# Nanobody variants against a Flavobacterium STAS/SEC14 domain-containing protein

Target sequence: MNIVITAENRDDYLFVVSKGEIESSQELAVHAGMIYEEFMKYAPKKVLIYQLETTFPTELSAYLTLVNHYIENFSNEAISAKVAVVIAEEYKEIGEFWETVCTNRGFLYHSFTDLDKAERWLLK

Starting nanobody (VHH): EVQLVESGGGLVQPGGSLRLSCTTSTSIFGLFTLGWYRQAPGKQRELVASIFVGGKIKYADSMKGRFTISRDNARNTVFLEMNNLTTEDTAVYYCNAKSFLPPPMVDSYWGQGTQVTVSS

The predicted pose of the binder on its target:
């Protein structure tokens, strides 16, 4: 796994850039934890996570391990932030799947393939 | 449900050593970031050591070199080996497990704590 996370605090939101390759449930968890550390450092209310240079597992099984944890534990602890993620077009279906998981749990989280659309949604 | 069970606390003389253990039965142990925290009377709970889900280890500055965190994923167990203990290490020590999920969120689970008392 070779993930690089950088963050820039902008006037209207925290801009987070993610680069690298994610290949498993464990690496998804590592990636989430690295981004969480940026959230803790800046305590943002709005975050744009730019992931066009991040590759994700395409097999649903990698994500179901995480979803099953949610279901079994029924924990709904969340960062109080509005989150837009921007992903490469080839991951659109996985992005939409995870968006559904998050919004069903009350998170303000949306997945986009277009940066401008993501920014417009985030700033509403 | 994730349950964490600590053991290995007790009374020890200054300069002594203790090894704390924390065990859980969850099938997702390998996805956890694991840590040891402590709370002395009248103080806030503070990090002692953590081992990130990716393997990176962090120690609070005052514990570096004296304490060692490790994990055994086959036994779903995290350890804290504490050496050269002083009376200032007297506290309740808590095991913590965190799972991180997108959007970045954290589920955090705590054990009941084990008392460590360093006294001559």
């Amino acid at each position: 796994m070779n993930i690089v996370i950088t963050a820039e605090n902008r006037d209207d939101y925290l801009f987070v850039v993610s680069k690298g390759e994610i290949e498993s449930s464990q690496e998804l968890a590592v990636h989430a934890g690295m981004i969480y550390e940026e959230f803790m450092k800046y305590a943002p209310k709005k975050v744009l996570i730019y992931q066009l240079e991040t590759t994700f597992p395409t097999e649903l099984s990698a994500y179901l391990t995480l979803v099953n944890h949610y279901i079994e534990n029924f924990s709904n602890e969340a960062i109080s932030a509005k989150v837009a993620v921007v992903i490469a077009e080839e991951y659109k279906e996985i992005g939409e799947f995870w968006e559904t998981v998050c919004t069903n749990r009350g998170f303000l989280y949306h997945s986009f393939t277009d940066l401008d659309k993501a920014e417009r949604w985030l700033l509403k | 449900e994730v349950q964490l069970v600590e053991s290995g606390g007790g009374l020890v003389q200054p300069g002594g050593s203790l090894r704390l253990s924390c065990t859980t039965s969850t099938s997702i142990f390998g996805l956890f970031t694991l840590g040891w925290y402590r709370q002395a009377p009248g103080k806030q709970r503070e990090l002692v050591a953590s081992i990130f889900v990716g393997g990176k280890i962090k120690y609070a500055d005052s514990m570096k070199g004296r304490f060692t965190i490790s994990r055994d994923n086959a036994r779903n167990t995290v350890f804290l080996e504490m050496n050269n203990l002083t009376t200032e290490d007297t506290a309740v020590y808590y095991c913590n497990a965190k799972s991180f999920l997108p959007p970045p969120m954290v589920d955090s689970y705590w054990g009941q704590g084990t008392q460590v008392t360093v006294s001559s």

The site was mostly helical. The nanobody's CDR3 lay among nonpolar and aromatic target residues, including Tyr36, Tyr70 and Trp98, while CDR1 and CDR2 met the helix around target Gln26. Numbering is sequential along each chain, not an antibody scheme. Every structure and outcome here came from a prediction model, not a laboratory measurement.

## 1. p.Pro103Phe

Pro103, in CDR3, rested against target Cys102, Phe107 and Tyr109. The model expected binding to rise with this replacement, and it was kept. Phe103 reached target Ile35, Tyr36, Phe39, Ile49, Ile79 and Val83, probably filling a hydrophobic pocket that proline could not. Binder Pro104 took over the contacts with target Phe107 and Tyr109, and binder Lys98 gained a salt bridge to target Glu77.

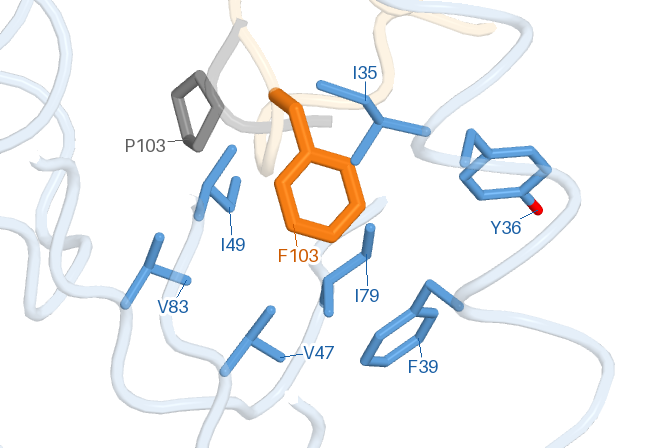
The p.Pro103Phe replacement (old side chain gray, new orange) with target residues in blue, including Ile35, Tyr36 and Phe39. The close-ups each come from a single predicted structure, whose polar contacts are dashed; the text goes by what most predictions agree on, which may be fewer bonds.

## 2. p.Gly30Asp

Gly30, in CDR1, only grazed target Gln26. Computed against the best design so far, the outcome was flat for binding, and glycine stayed. Aspartate was just as peripheral, apparently finding no partner for its charge.

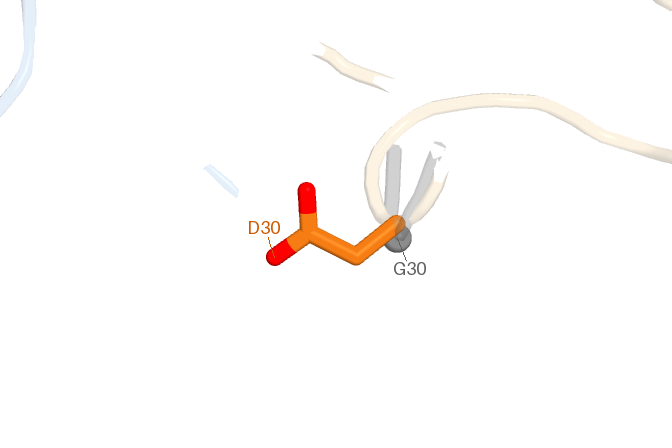
The p.Gly30Asp replacement, with no target residue near enough to draw.

## 3. p.Val53Met + p.Phe100Val + p.Ser108Gln

Val53, in CDR2, touched target Ala29 and Val30 and made a backbone hydrogen bond to Gln26. In CDR3, Phe100 covered target Ala32, Gly33 and Tyr36, and Ser108 hydrogen-bonded to target Glu77. In predicted binding, this variant was a large step backward and was discarded. The model could not place it reliably, so no contacts explained the loss.

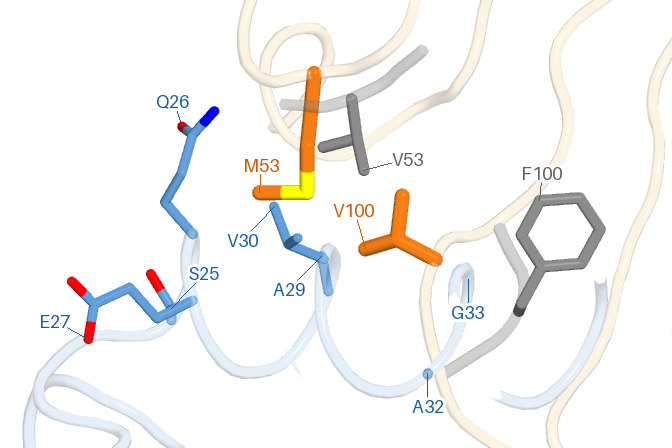
The p.Phe100Val and p.Val53Met replacements, laid onto the earlier pose, near target Gln26, Ala29, Val30 and Gly33.

## 4. p.Leu31Lys + p.Phe100Met + p.Pro104Leu

Leu31, in CDR1, touched target Ser25, Gln26, Ala29 and Leu66. Phe100 lay as before, and Pro104 met target Ile79, Val83, Phe107 and Tyr109. Following these replacements, the modelled complex was far less stable, and none was kept. Its arrangement was uncertain. Added charge, a lost aromatic ring or a loosened loop could each have contributed.

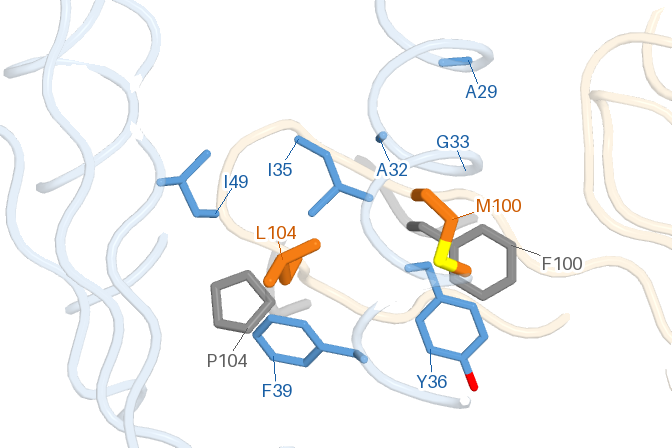
The p.Pro104Leu and p.Phe100Met replacements near target Ala32, Ile35, Tyr36 and Phe39.

## 5. p.Phe100Tyr

Phe100 still lay across target Ala32, Gly33 and Tyr36. This variant was a keeper, predicted to bind better. Tyrosine held the same contacts, and binder Phe52 regained one with target Met34. A flat ring plausibly suited the small helix residues beneath it, but the contacts did not explain the hydroxyl's benefit.

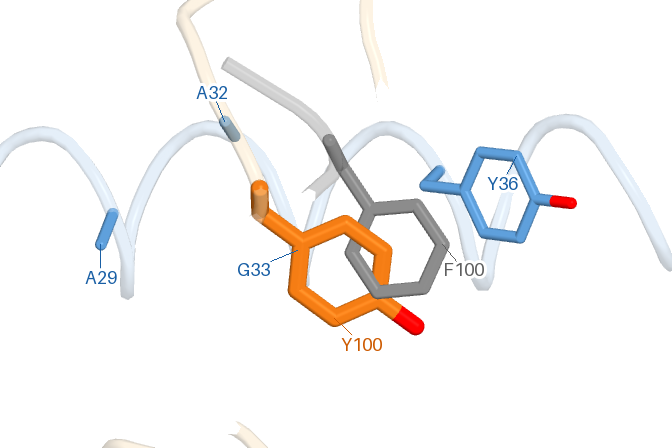
The p.Phe100Tyr replacement with target Ala29, Ala32, Gly33 and Tyr36.

## 6. p.Phe52Tyr

Phe52, in CDR2, sat on target Val30, Gly33 and Met34. All told, the variant was predicted to bind much more weakly, and phenylalanine stayed. Tyr52 merely brushed target Glu37, and binder Pro102 and Phe103 lost their backbone hydrogen bonds to target Trp98. In this background, the hydroxyl seemed to unseat the ring and disturb CDR3.

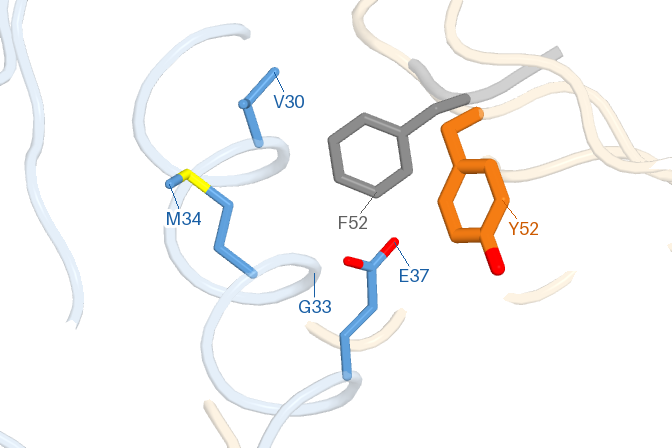
The p.Phe52Tyr replacement with target Val30, Gly33, Met34 and Glu37.

## 7. p.Tyr100His + p.Phe103Leu + p.Val106Leu

Tyr100 covered its helix patch, Phe103 occupied the pocket, and Val106 touched target Tyr36. The model expected binding to fall sharply, and the variant was dropped. His100 kept tyrosine's partners and Leu106 added target Glu77, but Leu103 retained only target Ile35, Phe39 and Ile79, losing the Trp98 hydrogen bond too. An underfilled pocket was a likely cause, though not an isolated one.

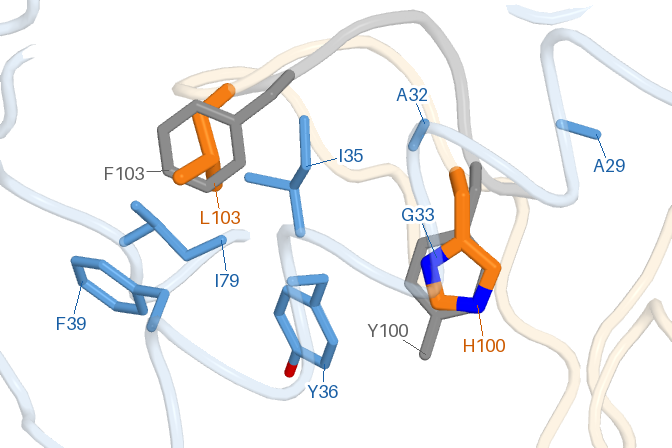
The p.Phe103Leu and p.Tyr100His replacements with target Ala32, Ile35, Tyr36, Phe39 and Ile79.

## 8. p.Pro102Ser + p.Asp107Asn

In CDR3, Pro102 leaned on target Trp98 and hydrogen-bonded to it through the backbone, while Asp107 skimmed target Tyr70 and Asn73. Against the best design so far, computed binding was about level, and neither replacement was kept. Binder residues 102 and 103 lost their Trp98 hydrogen bonds, while Asn107 bonded to the backbone of target Asn73 and Ser75. Gains and losses may have cancelled.

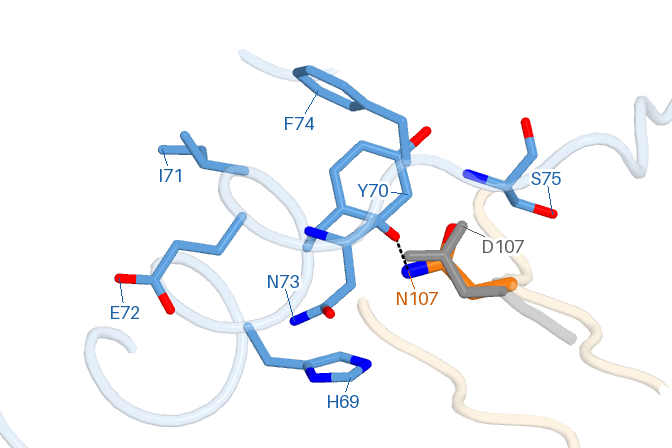
The p.Asp107Asn replacement with target Tyr70, Asn73 and Ser75.

## 9. p.Val53Ala + p.Ser99Leu

Val53 touched target Ala29 and Val30, while Ser99, in CDR3, had no consistent partner. In predicted binding, the pair was an improvement and was carried forward. Leu99 settled against target His69, Ala53 made only glancing contacts, and binder Gly30 gained a backbone hydrogen bond to target Gln26. Added nonpolar contact, relieved crowding or both may have helped.

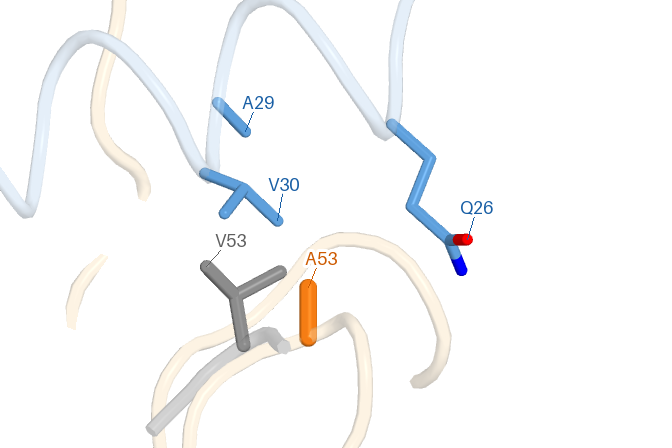
The p.Val53Ala replacement with target Gln26, Ala29 and Val30.

## 10. p.Leu101Tyr

Leu101, in CDR3, nestled among target Leu66, Val67, Tyr70 and Trp98. Following the replacement, the modelled complex was much less stable, so leucine stayed. Tyr101 hydrogen-bonded to the backbone of target Tyr70 but lost Val67, and binder Asp107 lost its bond to target Ile71. The ring probably fitted this hollow poorly and shifted the loop.

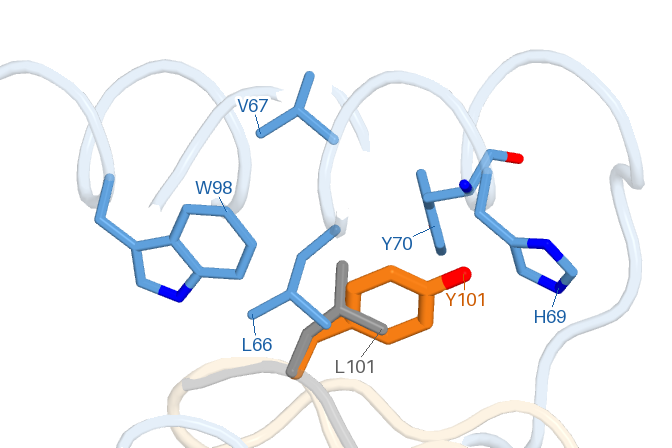
The p.Leu101Tyr replacement with target Leu66, Val67, Tyr70 and Trp98.

## 11. p.Phe52Tyr

Phe52 now touched target Glu37 as well as Val30, Gly33 and Met34. This time the prediction was no gain, no loss, and phenylalanine remained. Tyr52 held target Gly33 and Met34 and hydrogen-bonded to Glu37, perhaps offsetting its loss of Val30. The binder's neighboring Ala53 may have allowed room that valine had denied in variant 6, although residue 99 also differed.

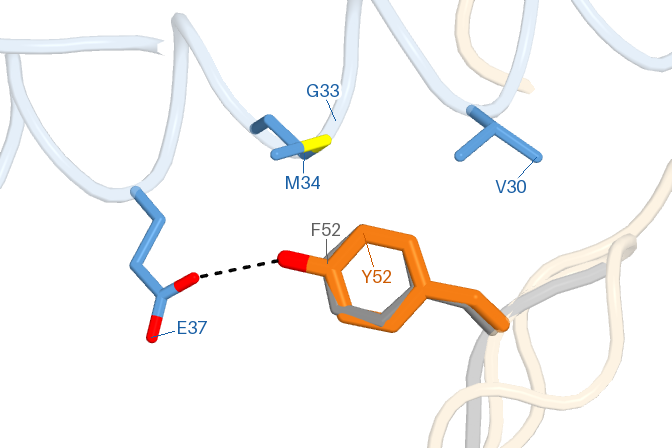
The p.Phe52Tyr replacement beside target Val30, Gly33, Met34 and Glu37.

## 12. p.Ser108Asn

Ser108 hydrogen-bonded to target Glu77 and, through its backbone, to Asn73. All told, the variant was expected to bind far more weakly and was set aside. Asn108 kept target Glu77 but traded Asn73 for Ser75. Binder Leu101 lost target Val67, and binder Asp107 lost its Ile71 bond, suggesting that the larger side chain displaced the loop.

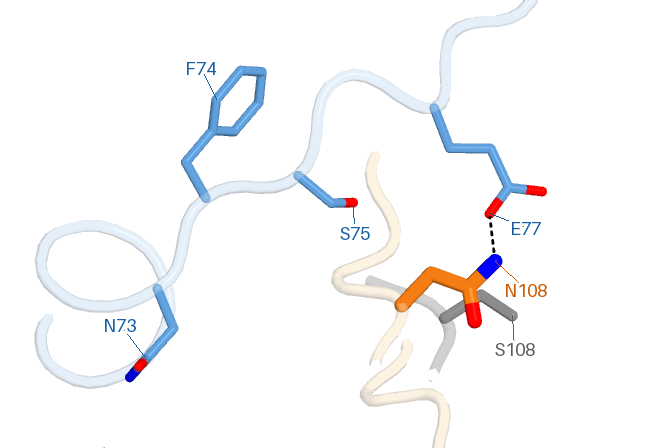
The p.Ser108Asn replacement with target Asn73, Phe74, Ser75 and Glu77.

## 13. p.Lys58Thr + p.Leu101Ile

Lys58, in CDR2, lightly touched target Glu37, and Leu101 filled its hollow. The model expected binding to fall, and both original residues stayed. Thr58 had no lasting contact, and Ile101, like tyrosine before it, missed target Val67. Isoleucine's branching near the backbone may have shortened its reach, but losing lysine's charge could also have mattered.

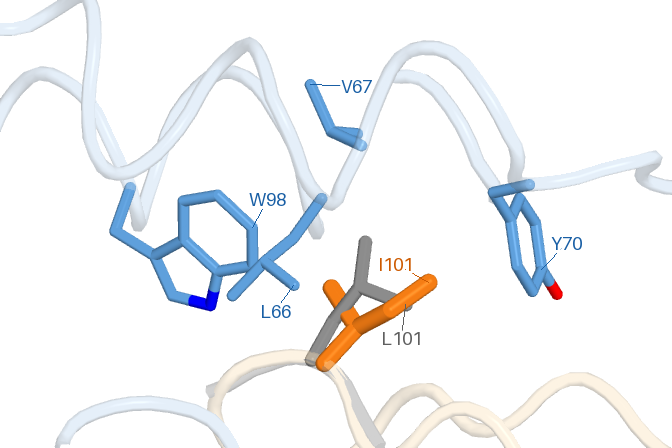
The p.Leu101Ile replacement with target Leu66, Val67, Tyr70 and Trp98.

## 14. p.Gly54Asn + p.Met105Leu + p.Asp107Asn

Gly54, in CDR2, grazed target Gln26 and Val30. Met105, in CDR3, met target Tyr70, Trp98, Val101, Arg105 and Phe107, and Asp107 bonded to the target backbone from Ile71 to Asn73. Computed against the best design so far, the outcome was positive for binding, and all three were kept. Asn54 rested on target Val30, Leu105 retained methionine's partners except Val101, and Asn107 kept the Ile71 bond while adding contact with target Phe74. Closer packing may have outweighed the lost hydrogen bonds, but no replacement could be credited alone.

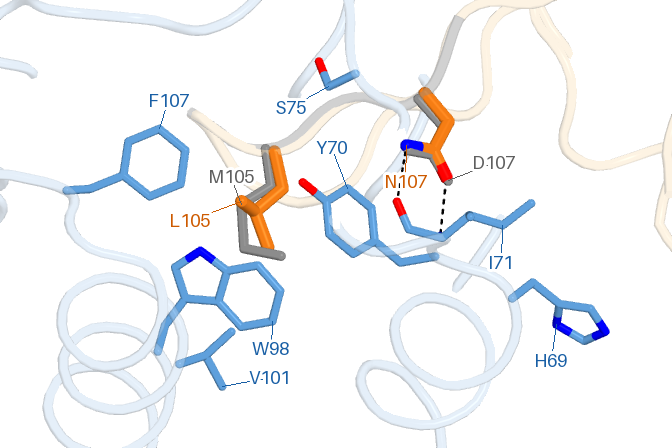
The p.Met105Leu and p.Asp107Asn replacements with target Tyr70, Ile71, Trp98 and Phe107.

## 15. p.Phe52Leu + p.Asn54Ser + p.Phe103Trp

Phe52 spanned target Val30, Gly33, Met34 and Glu37, Asn54 touched target Val30, and Phe103 sat in the pocket. In predicted binding, the variant was a major setback and was dropped. Leu52 lost all stable contact, whereas Ser54 kept its partner and Trp103 kept phenylalanine's, adding target Ile79. The vacated CDR2 patch was the likeliest cause, though pocket crowding remained possible.

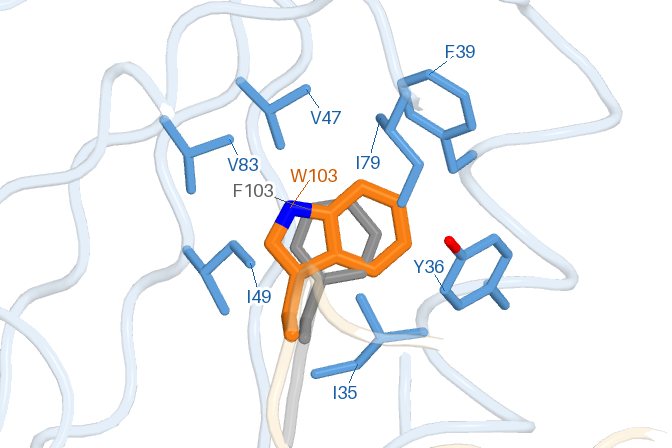
The p.Phe103Trp replacement with target Ile35, Tyr36, Phe39, Ile49 and Val83.

## Best design and what the target wants

Variant 14 was the best overall, with a confidently modelled interface and far better predicted binding than the start. It carried p.Val53Ala + p.Gly54Asn + p.Ser99Leu + p.Phe100Tyr + p.Pro103Phe + p.Met105Leu + p.Asp107Asn.

Final sequence: EVQLVESGGGLVQPGGSLRLSCTTSTSIFGLFTLGWYRQAPGKQRELVASIFANGKIKYADSMKGRFTISRDNARNTVFLEMNNLTTEDTAVYYCNAKLYLPFPLVNSYWGQGTQVTVSS

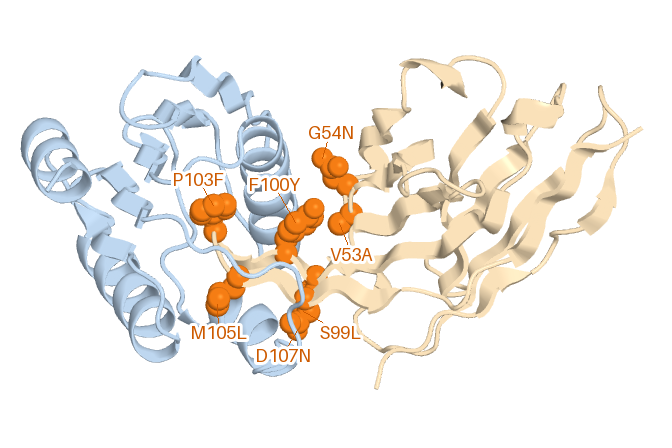
The final complex, with the target pale blue, the binder pale orange and changed side chains as orange spheres.

The predictions favored a largely hydrophobic CDR3: Phe103 in the pocket by target Ile35 and Phe39, Tyr100 across target Ala32 and Gly33, and Leu101 reaching target Val67. Binder Ser108 suited the polar edge at target Glu77, and an aromatic at binder position 52, most dependably phenylalanine, suited target Gly33 and Met34. Ala53, Asn54, Leu99, Leu105 and Asn107 were supported only in combination.

The predictions argued against tyrosine at binder position 101, asparagine at 108 and, less certainly, losing the aromatic rings at 52, 100 or 103. New hydrogen bonds did not appear to repay lost packing or a displaced loop.